Mutational analysis of a nanobody modelled against a bacterial IclR-type helix-turn-helix protein

The target was a bacterial protein containing an IclR-type helix-turn-helix domain, and the sequence used may represent only one domain of it. The site was a largely helical surface, bordered by strands and loops, where leucines lay among polar and acidic residues.

Target sequence: MPLLDQKKNKSFLLVLNQLKQIDPEFPIQYAICLAEIAECEGCSLTDLSEKTGLALSTVSRIVGALSNYRQKGEAYGLVDMRVSETERRKKELFLTEKGLHTLTKILSSFE

Starting nanobody (VHH), 113 residues: QVQLQESGGGLVQPGGSLRLSCAASGTSSNSYILGWYRQAPGKERELVASITKGGTTVYAESVEGRFTISRDNVKNTLYLQMNSLKPEDTAMYYCRDFFTRSWGQGTQVTVSS

This is the structural model for those sequences.
């Protein structure tokens, strides 16, 4: 068995604590969607569904919570969903300034 | 594999301006989030600014209004325009690709009268 790398394990703990700063009960699937959106700004909900393997209805609910709507508690405001200027039915996903700030802090925990 | 090369540092008087550049080589499309960090002697590296491929930006409070981060996605080049420089801005400035976790070698900025 490989020896535990205490420095890497400490980085892992820092990442987990940063997620807890968003919400003590921040769901793993929300963190996954946030990271996927960061790698593909401009992607649609359908694209996110394919990337995550989650049903479109599930992704839509998660993106709502990450942006401006959550059934319980306050919406997180980390993602912005914009209607495409050229394809009116297409909604494109972007990080907000708060989303970028949050993700930058999380990613900074990796050395 | 991504290689990062900073340039544009130097010695400048308080109130002056500098423009830093960071050229990324070895990829044309993988730099989703880029940023500038700085490290003064005896201090930890601190985030100065970051920018997404889509153009969303974040700045440290200490530089907001004075520094502007930008990027050229075609040239895969990151910029930092630094205006109204102060002695406390003196540091080694590093470019970072957050997803590859790559760092450049740094460029020194010294603000001194």
């Amino acid at each position: 068995m490989p020896l535990l790398d205490q420095k890497k394990n400490k980085s892992f703990l820092l990442v987990l604590n940063q997620l807890k700063q968003i919400d003590p009960e921040f769901p793993i699937q929300y963190a996954i969607c946030l990271a996927e959106i960061a790698e593909c700004e401009g992607c649609s909900l359908t694209d996110l569904s394919e990337k995550t393997g989650l049903a479109l209805s599930t992704v839509s609910r998660i993106v709502g919570a990450l942006s401006n709507y959550r059934q319980k508690g306050e919406a997180y405001g980390l993602v912005d969903m914009r209607v495409s200027e050229t394809e009116r039915r297409k909604k494109e996903l972007f990080l907000t300034e708060k989303g970028l700030h949050t993700l930058t802090k999380i990613l900074s925990s990796f050395e | 594999q991504v290689q990062l090369q900073e340039s544009g540092g130097g010695l400048v008087q308080p109130g002056g301006s500098l423009r830093l550049s960071c050229a990324a080589s070895g990829t044309s499309s993988n730099s989703y989030i880029l940023g500038w960090y700085r490290q003064a002697p005896g201090k930890e590296r601190e985030l100065v600014a970051s920018i997404t491929k889509g153009g969303t930006t974040v700045y440290a409070e200490s530089v907001e209004g004075r520094f502007t981060i930008s990027r050229d996605n075609v040239k895969n080049t990151l910029y930092l325009q630094m205006n109204s420089l102060k002695p406390e801005d003196t540091a080694m400035y590093y470019c970072r690709d957050f997803f590859t976790r790559s760092w450049g070698q740094g460029t020194q900025v010294t603000v001194s009268s």

Residues were numbered sequentially along each chain, not by an antibody scheme. All structures and effects on binding were computational predictions, not measurements. Each candidate carried mutations in the nanobody and was compared with the working design, the best found up to that point.

The first candidate was T56G+R96S. Thr56 in CDR2 had hydrogen-bonded to the backbone of target Leu95 and lain against Thr96, Glu97 and Leu100, while Arg96 in CDR3 had bonded to the backbone of target Phe110. Predicted engagement of the target waned sharply. No reliable binding pose emerged. Removing polar anchors from both loops may have been responsible, although their contributions could not be separated.

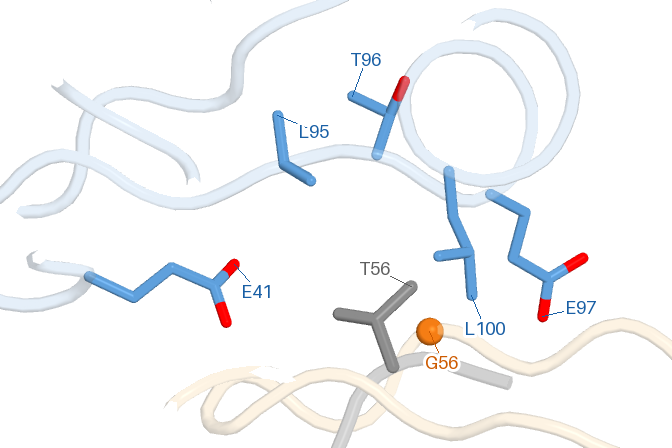
T56G near target Leu95, Thr96, Glu97 and Leu100, with the old side chain gray, the new one orange and target residues blue. In every panel, a dashed line is a polar contact in that particular model; the text follows the consensus of the predictions, so the two can differ.

T52S+F98L altered Thr52 in CDR2, which had hydrogen-bonded to target Glu41 and touched Leu100, and Phe98 in CDR3, which had rested on target Thr104 and Leu107. The pair was judged strongly stabilizing for predicted binding and became the working design. Ser52 kept the hydrogen bond, Leu98 kept the same partners, and the backbone of binder Lys53 gained a bond to Glu41. Smaller side chains may have let the loops settle more comfortably, but neither mutation was tested alone.

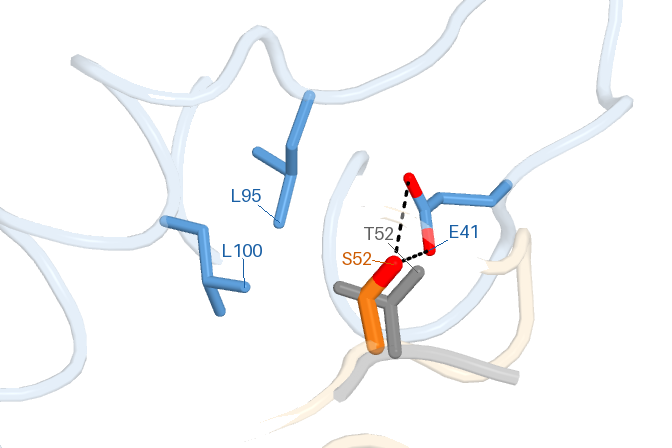
T52S beside target Glu41, Leu95 and Leu100.

G54A added a methyl group to a CDR2 residue that had engaged target Glu41 through a backbone hydrogen bond. In the computational screen, it was predicted to strengthen binding and was carried forward. Ala54 retained that bond and added packing against target Glu41 and Phe94. The methyl group probably filled space that glycine had left empty.

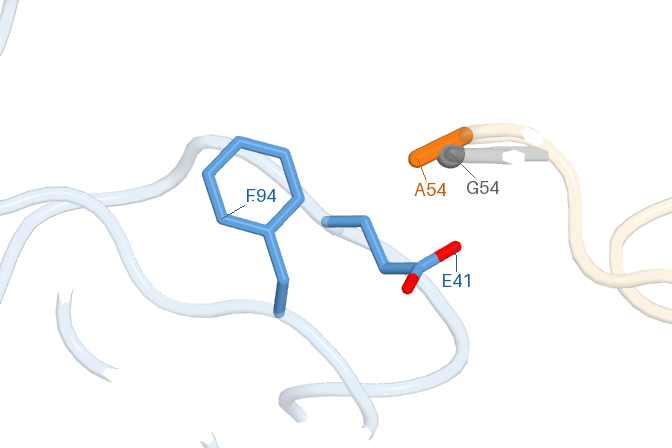
G54A beside target Glu41 and Phe94.

A54K replaced this alanine, lying against target Glu41 and Phe94, with a long, positively charged residue. Modelled engagement persisted essentially unchanged, and Ala54 was retained. Lysine made the same contacts and formed no salt bridge with Glu41, suggesting that the part nearest the backbone did the useful work.

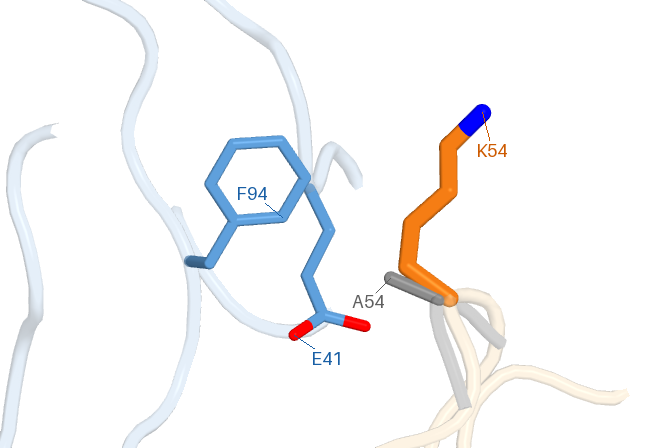
A54K beside target Glu41 and Phe94.

I33F+A54K combined that lysine with a change to Ile33 in CDR1, which had contacted target Leu100 and Leu103. The computed verdict was strongly destabilizing. Phe33 also reached target Ala38, Leu95 and Leu107, but binder Ser52 lost Leu100 and binder Val58 lost Glu97. Because A54K alone had been neutral, the ring was the likely cause, perhaps by displacing CDR2.

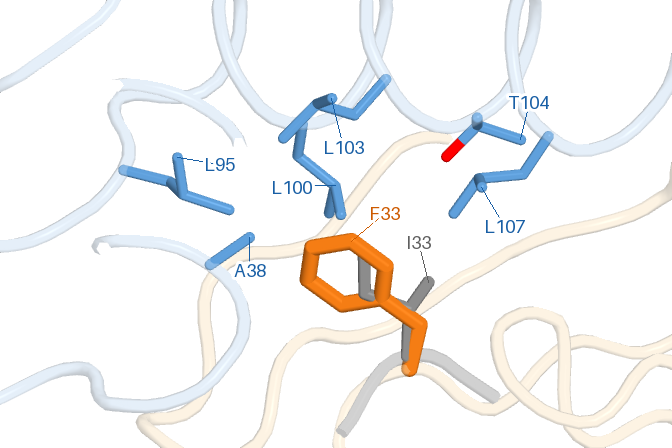
I33F among target Ala38, Leu95, Leu100, Leu103 and Leu107.

In Y32I+L98Y, the replaced residues were Tyr32 in CDR1, against target Glu39, and Leu98, against target Thr104 and Leu107. The pair was predicted to weaken binding greatly. Ile32 added contact with target Ala38 and Tyr98 kept the leucine's partners, but binder Phe99 lost Glu39 and Leu107. An aromatic ring at position 98 may have crowded its neighbor, though Y32I could also have contributed.

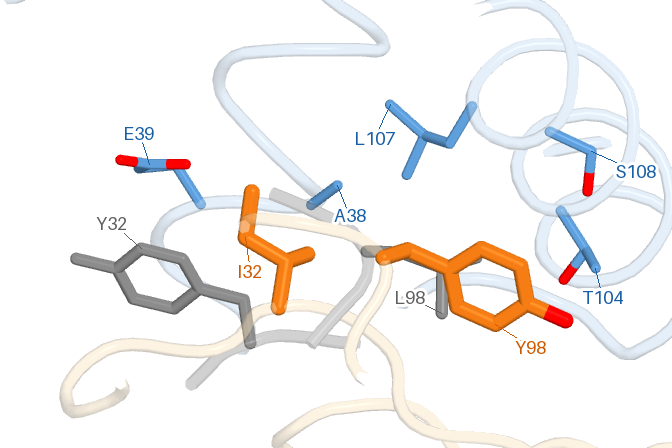
Y32I+L98Y near target Ala38, Glu39, Thr104 and Leu107.

Y32F+S50K removed the hydroxyl from Tyr32, beside target Glu39, and replaced Ser50 in CDR2, which had touched and hydrogen-bonded to target Thr104. Predicted engagement fell steeply. The variant could not be placed reliably on the target. A long, charged lysine plausibly did not fit the space serine had occupied, but an effect of Y32F was not excluded.

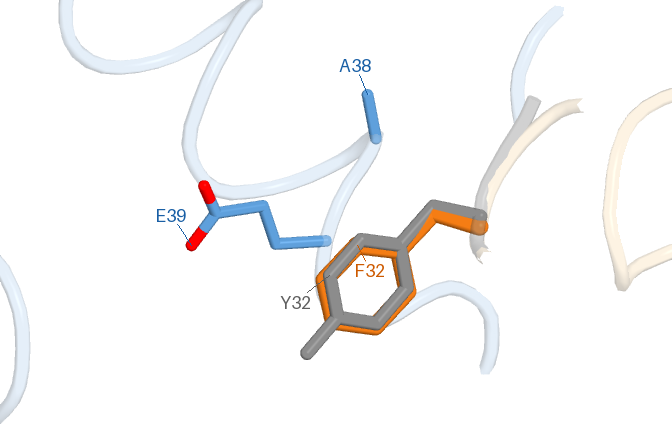
Y32F near target Ala38 and Glu39, with the variant laid onto the earlier design's pose.

F99M changed the CDR3 phenylalanine that had lain against target Glu39 and Leu107. It was classed as neutral for predicted binding and was not adopted. Methionine reached both residues, suggesting that a flexible hydrophobic chain could stand in for the ring.

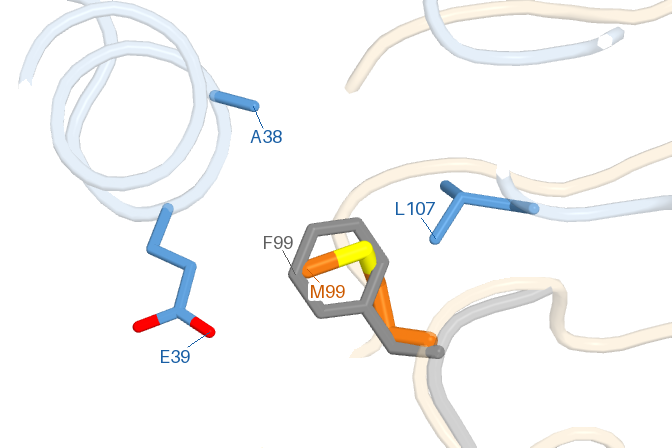
F99M near target Ala38, Glu39 and Leu107.

Y32W+R96G enlarged the residue beside target Glu39 and removed the side chain of Arg96, which in this model only grazed target Leu107, Ser108 and Glu111. The screen predicted much weaker binding. Trp32 contacted target Ala38 and Glu39, while Gly96 made no lasting contact. These differences did not readily explain so large a loss; tryptophan's bulk or a loosened CDR3 may have played a part.

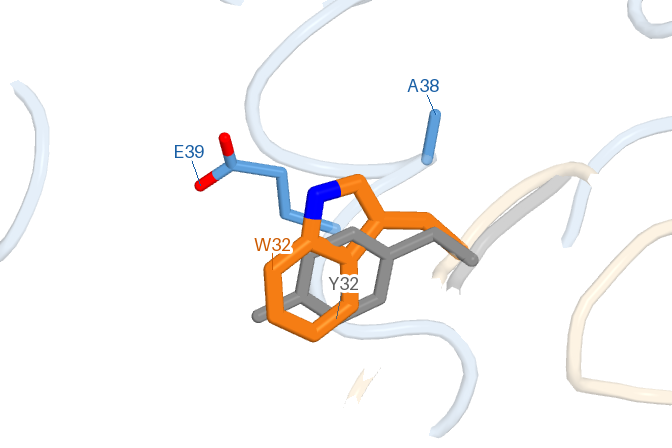
Y32W beside target Ala38 and Glu39.

Y32K+R101G replaced Tyr32, still against target Glu39, and Arg101 in CDR3, which had rested on target Phe110. Modelled engagement intensified, and this candidate became the working design. Lys32 remained against Glu39, whereas Gly101 had no persistent partner. A positive charge may have suited the nearby glutamate, but no salt bridge was seen and the gain could not be assigned to either mutation.

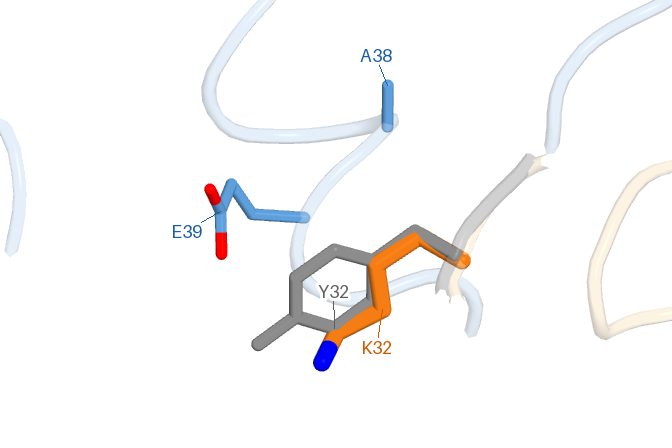
Y32K beside target Ala38 and Glu39.

N30D introduced a negative charge at a CDR1 position with no sustained target contact. The computed verdict was neutral, and Asn30 was kept. Aspartate also stayed clear of the target, which probably explained the lack of effect.

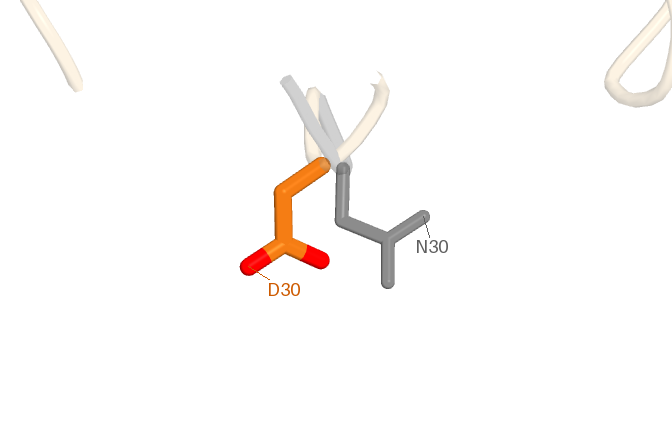
N30D, with no target residue close enough to be drawn.

S29V+K53R involved Ser29 in CDR1, which had no regular target partner, and Lys53 in CDR2, whose backbone had bonded to target Glu41. The pair was predicted to weaken binding. Val29 remained off the target and Arg53 preserved the backbone bond, so the contacts left the decline unexplained.

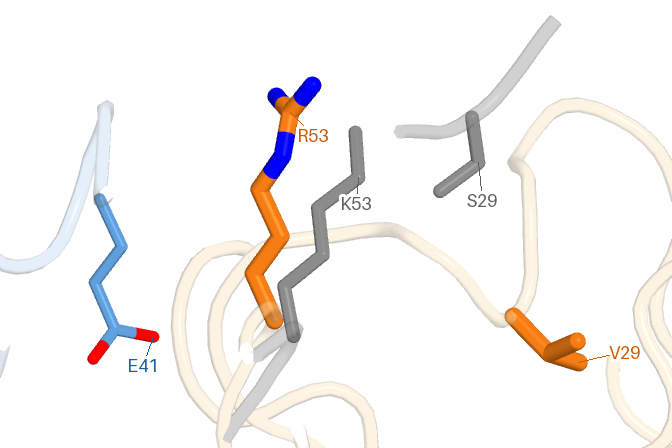
S29V+K53R, shown with target Glu41.

V58I lengthened a CDR2 side chain that had touched target Glu97, Leu100 and His101. Predicted engagement stayed about the same, and Val58 was retained. Ile58 additionally reached target Thr104, but binder Ser50 lost its packing there, so one contact appeared to have been traded for another.

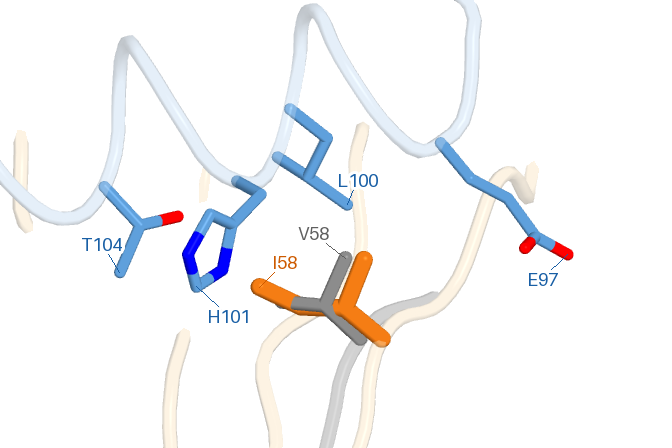
V58I against target Glu97, Leu100, His101 and Thr104.

T56Y+V58S changed both that valine and Thr56, which had bonded to the backbone of target Leu95 and shared Glu97 and Leu100 with it. The combination was strongly destabilizing for modelled binding. Tyr56 hydrogen-bonded to target Arg82 and Ser58 to target His101, but the Leu95 bond disappeared, neither residue touched Glu97, and binder Ala54 lost its packing on Glu41. The new polar contacts apparently could not replace the close fit of the short, branched side chains.

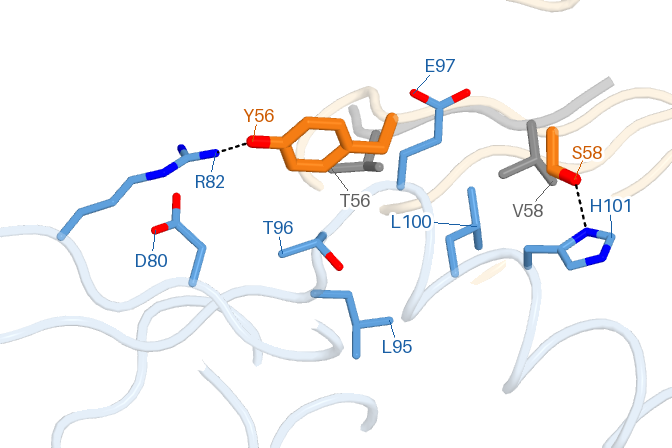
T56Y+V58S near target Arg82, Leu95, Glu97, Leu100 and His101.

I33V+S50G shortened Ile33, then against target Leu100, and Ser50, the hydrogen-bond partner of target Thr104. The screen predicted weaker binding. Val33 still touched Leu100, but Gly50 only brushed it and had no bond to Thr104. Binder Phe99 gained target Leu103, while binder Val58 lost Glu97. The missing serine hydroxyl was a plausible cause, although the mutations were not separated.

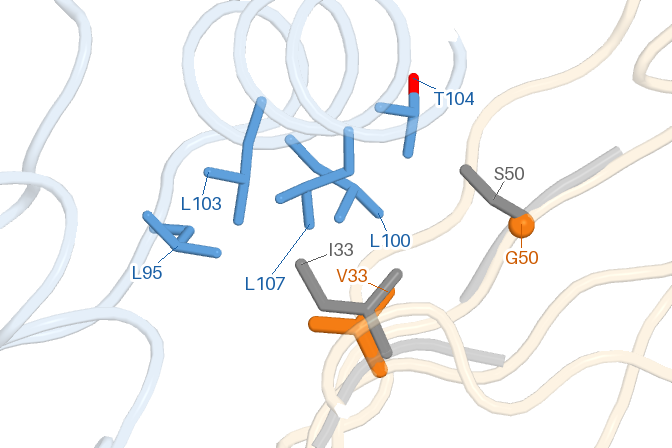
I33V+S50G near target Leu100, Leu103 and Thr104.

I33F+A54K was then applied to the working design that carried Lys32 and Gly101, where Ile33 touched target Leu100 and Ala54 engaged target Glu41 and Phe94. Computed engagement waned markedly. Phe33 extended to target Leu103 and Leu107, while the backbone bonds from binder positions 53 and 54 to Glu41 were lost. As before, the ring seemed to gain hydrophobic contact at the expense of CDR2.

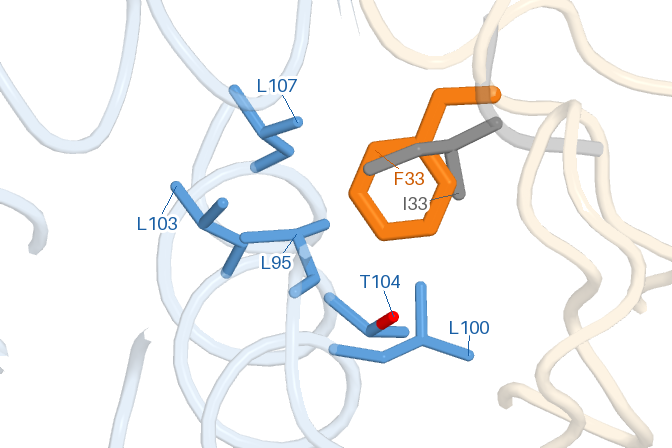
I33F among target Leu100, Leu103 and Leu107.

S28G removed a CDR1 side chain that had made no consistent target contact. It was rated neutral for predicted binding and was not carried forward. Gly28 likewise had no partner, as expected for a position outside the interface.

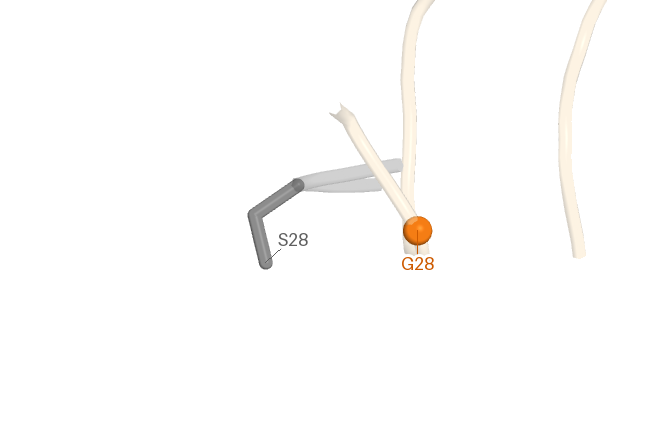
S28G, with the old binder laid onto the new pose and no target residue close enough to be drawn.

A54P+F99L replaced Ala54, against target Glu41 and Phe94, and Phe99, then against target Ala38, Glu39 and Leu107. Binding was predicted to remain about the same, and the working design stood. Pro54 kept its packing but lacked a backbone NH, and binder positions 52 to 54 no longer bonded to Glu41. Leu99 lost Leu107, and binder Lys32 lost Glu39. New packing of binder Tyr37 on target Ser108 and a bond from binder Arg96 to the target Leu107 backbone may have compensated.

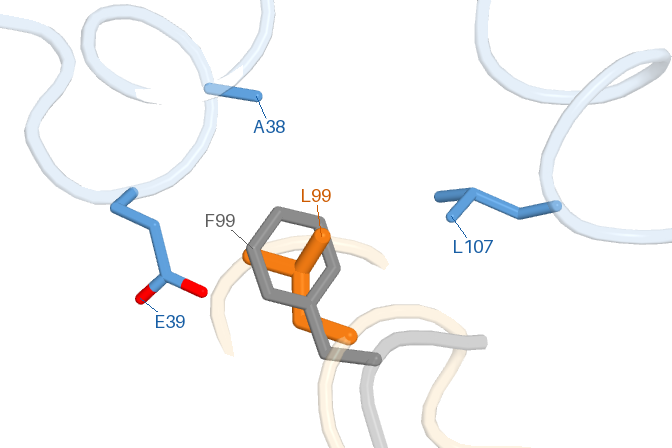
F99L near target Ala38, Glu39 and Leu107.

S50P+F99Y changed the same phenylalanine together with Ser50, which had bonded to target Thr104. Predicted engagement declined. Tyr99 kept the phenylalanine's partners, and Pro50 touched target Leu100 and Thr104 without a hydrogen bond, while binder Ser52 lost Leu100. The lost bond or proline's backbone constraint may have mattered, though a cost from the tyrosine remained possible.

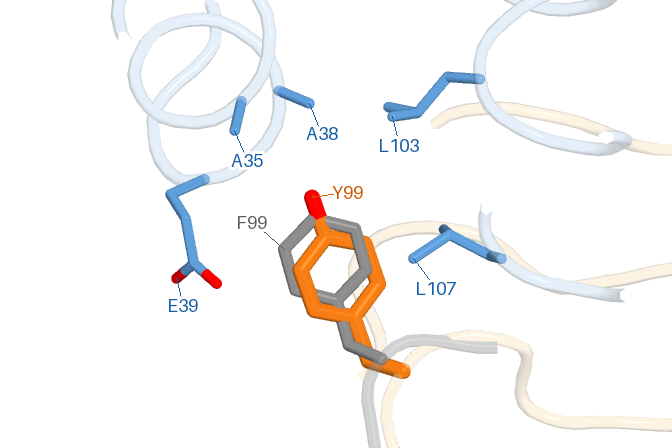
F99Y near target Ala38, Glu39, Leu103 and Leu107.

The best design overall was Y32K+T52S+G54A+F98L+R101G. It had a confidently modelled interface and was predicted to bind far better than the starting nanobody.

Final sequence: QVQLQESGGGLVQPGGSLRLSCAASGTSSNSKILGWYRQAPGKERELVASISKAGTTVYAESVEGRFTISRDNVKNTLYLQMNSLKPEDTAMYYCRDLFTGSWGQGTQVTVSS

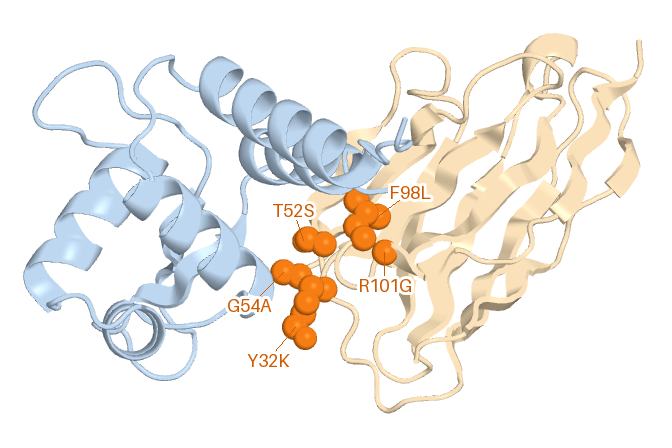
The final complex, with the target pale blue, the binder pale orange and side chains differing from the start as orange spheres.

The predictions favored a compact CDR2 along target Glu41 and the helix bearing Leu100 and Thr104. Binder Ser50 supplied a hydroxyl to Thr104, Ser52 and the backbone at 53 and 54 bonded to Glu41, Thr56 bonded to the Leu95 backbone, and Val58 covered Glu97, Leu100 and His101. Alanine at 54, reaching target Phe94, was the only gain isolated to a single mutation.

Elsewhere, the models favored aliphatic side chains at binder positions 33, against target Leu100, and 98, against Thr104 and Leu107, with phenylalanine or methionine at 99 and lysine at 32 beside target Glu39. Framework Tyr37 and Leu47 met target Ser108 and Thr104, and binder Arg96 bonded to the target Phe110 backbone. Binder position 101 needed no side chain in the final design, and 28 and 30 tolerated the changes tried. The predictions argued against phenylalanine at 33 and, on evidence from paired mutations only, against aromatic rings at 98 or replacing Ser50, Thr56 or Arg96. Added bulk was generally disfavored when its new contacts displaced existing ones.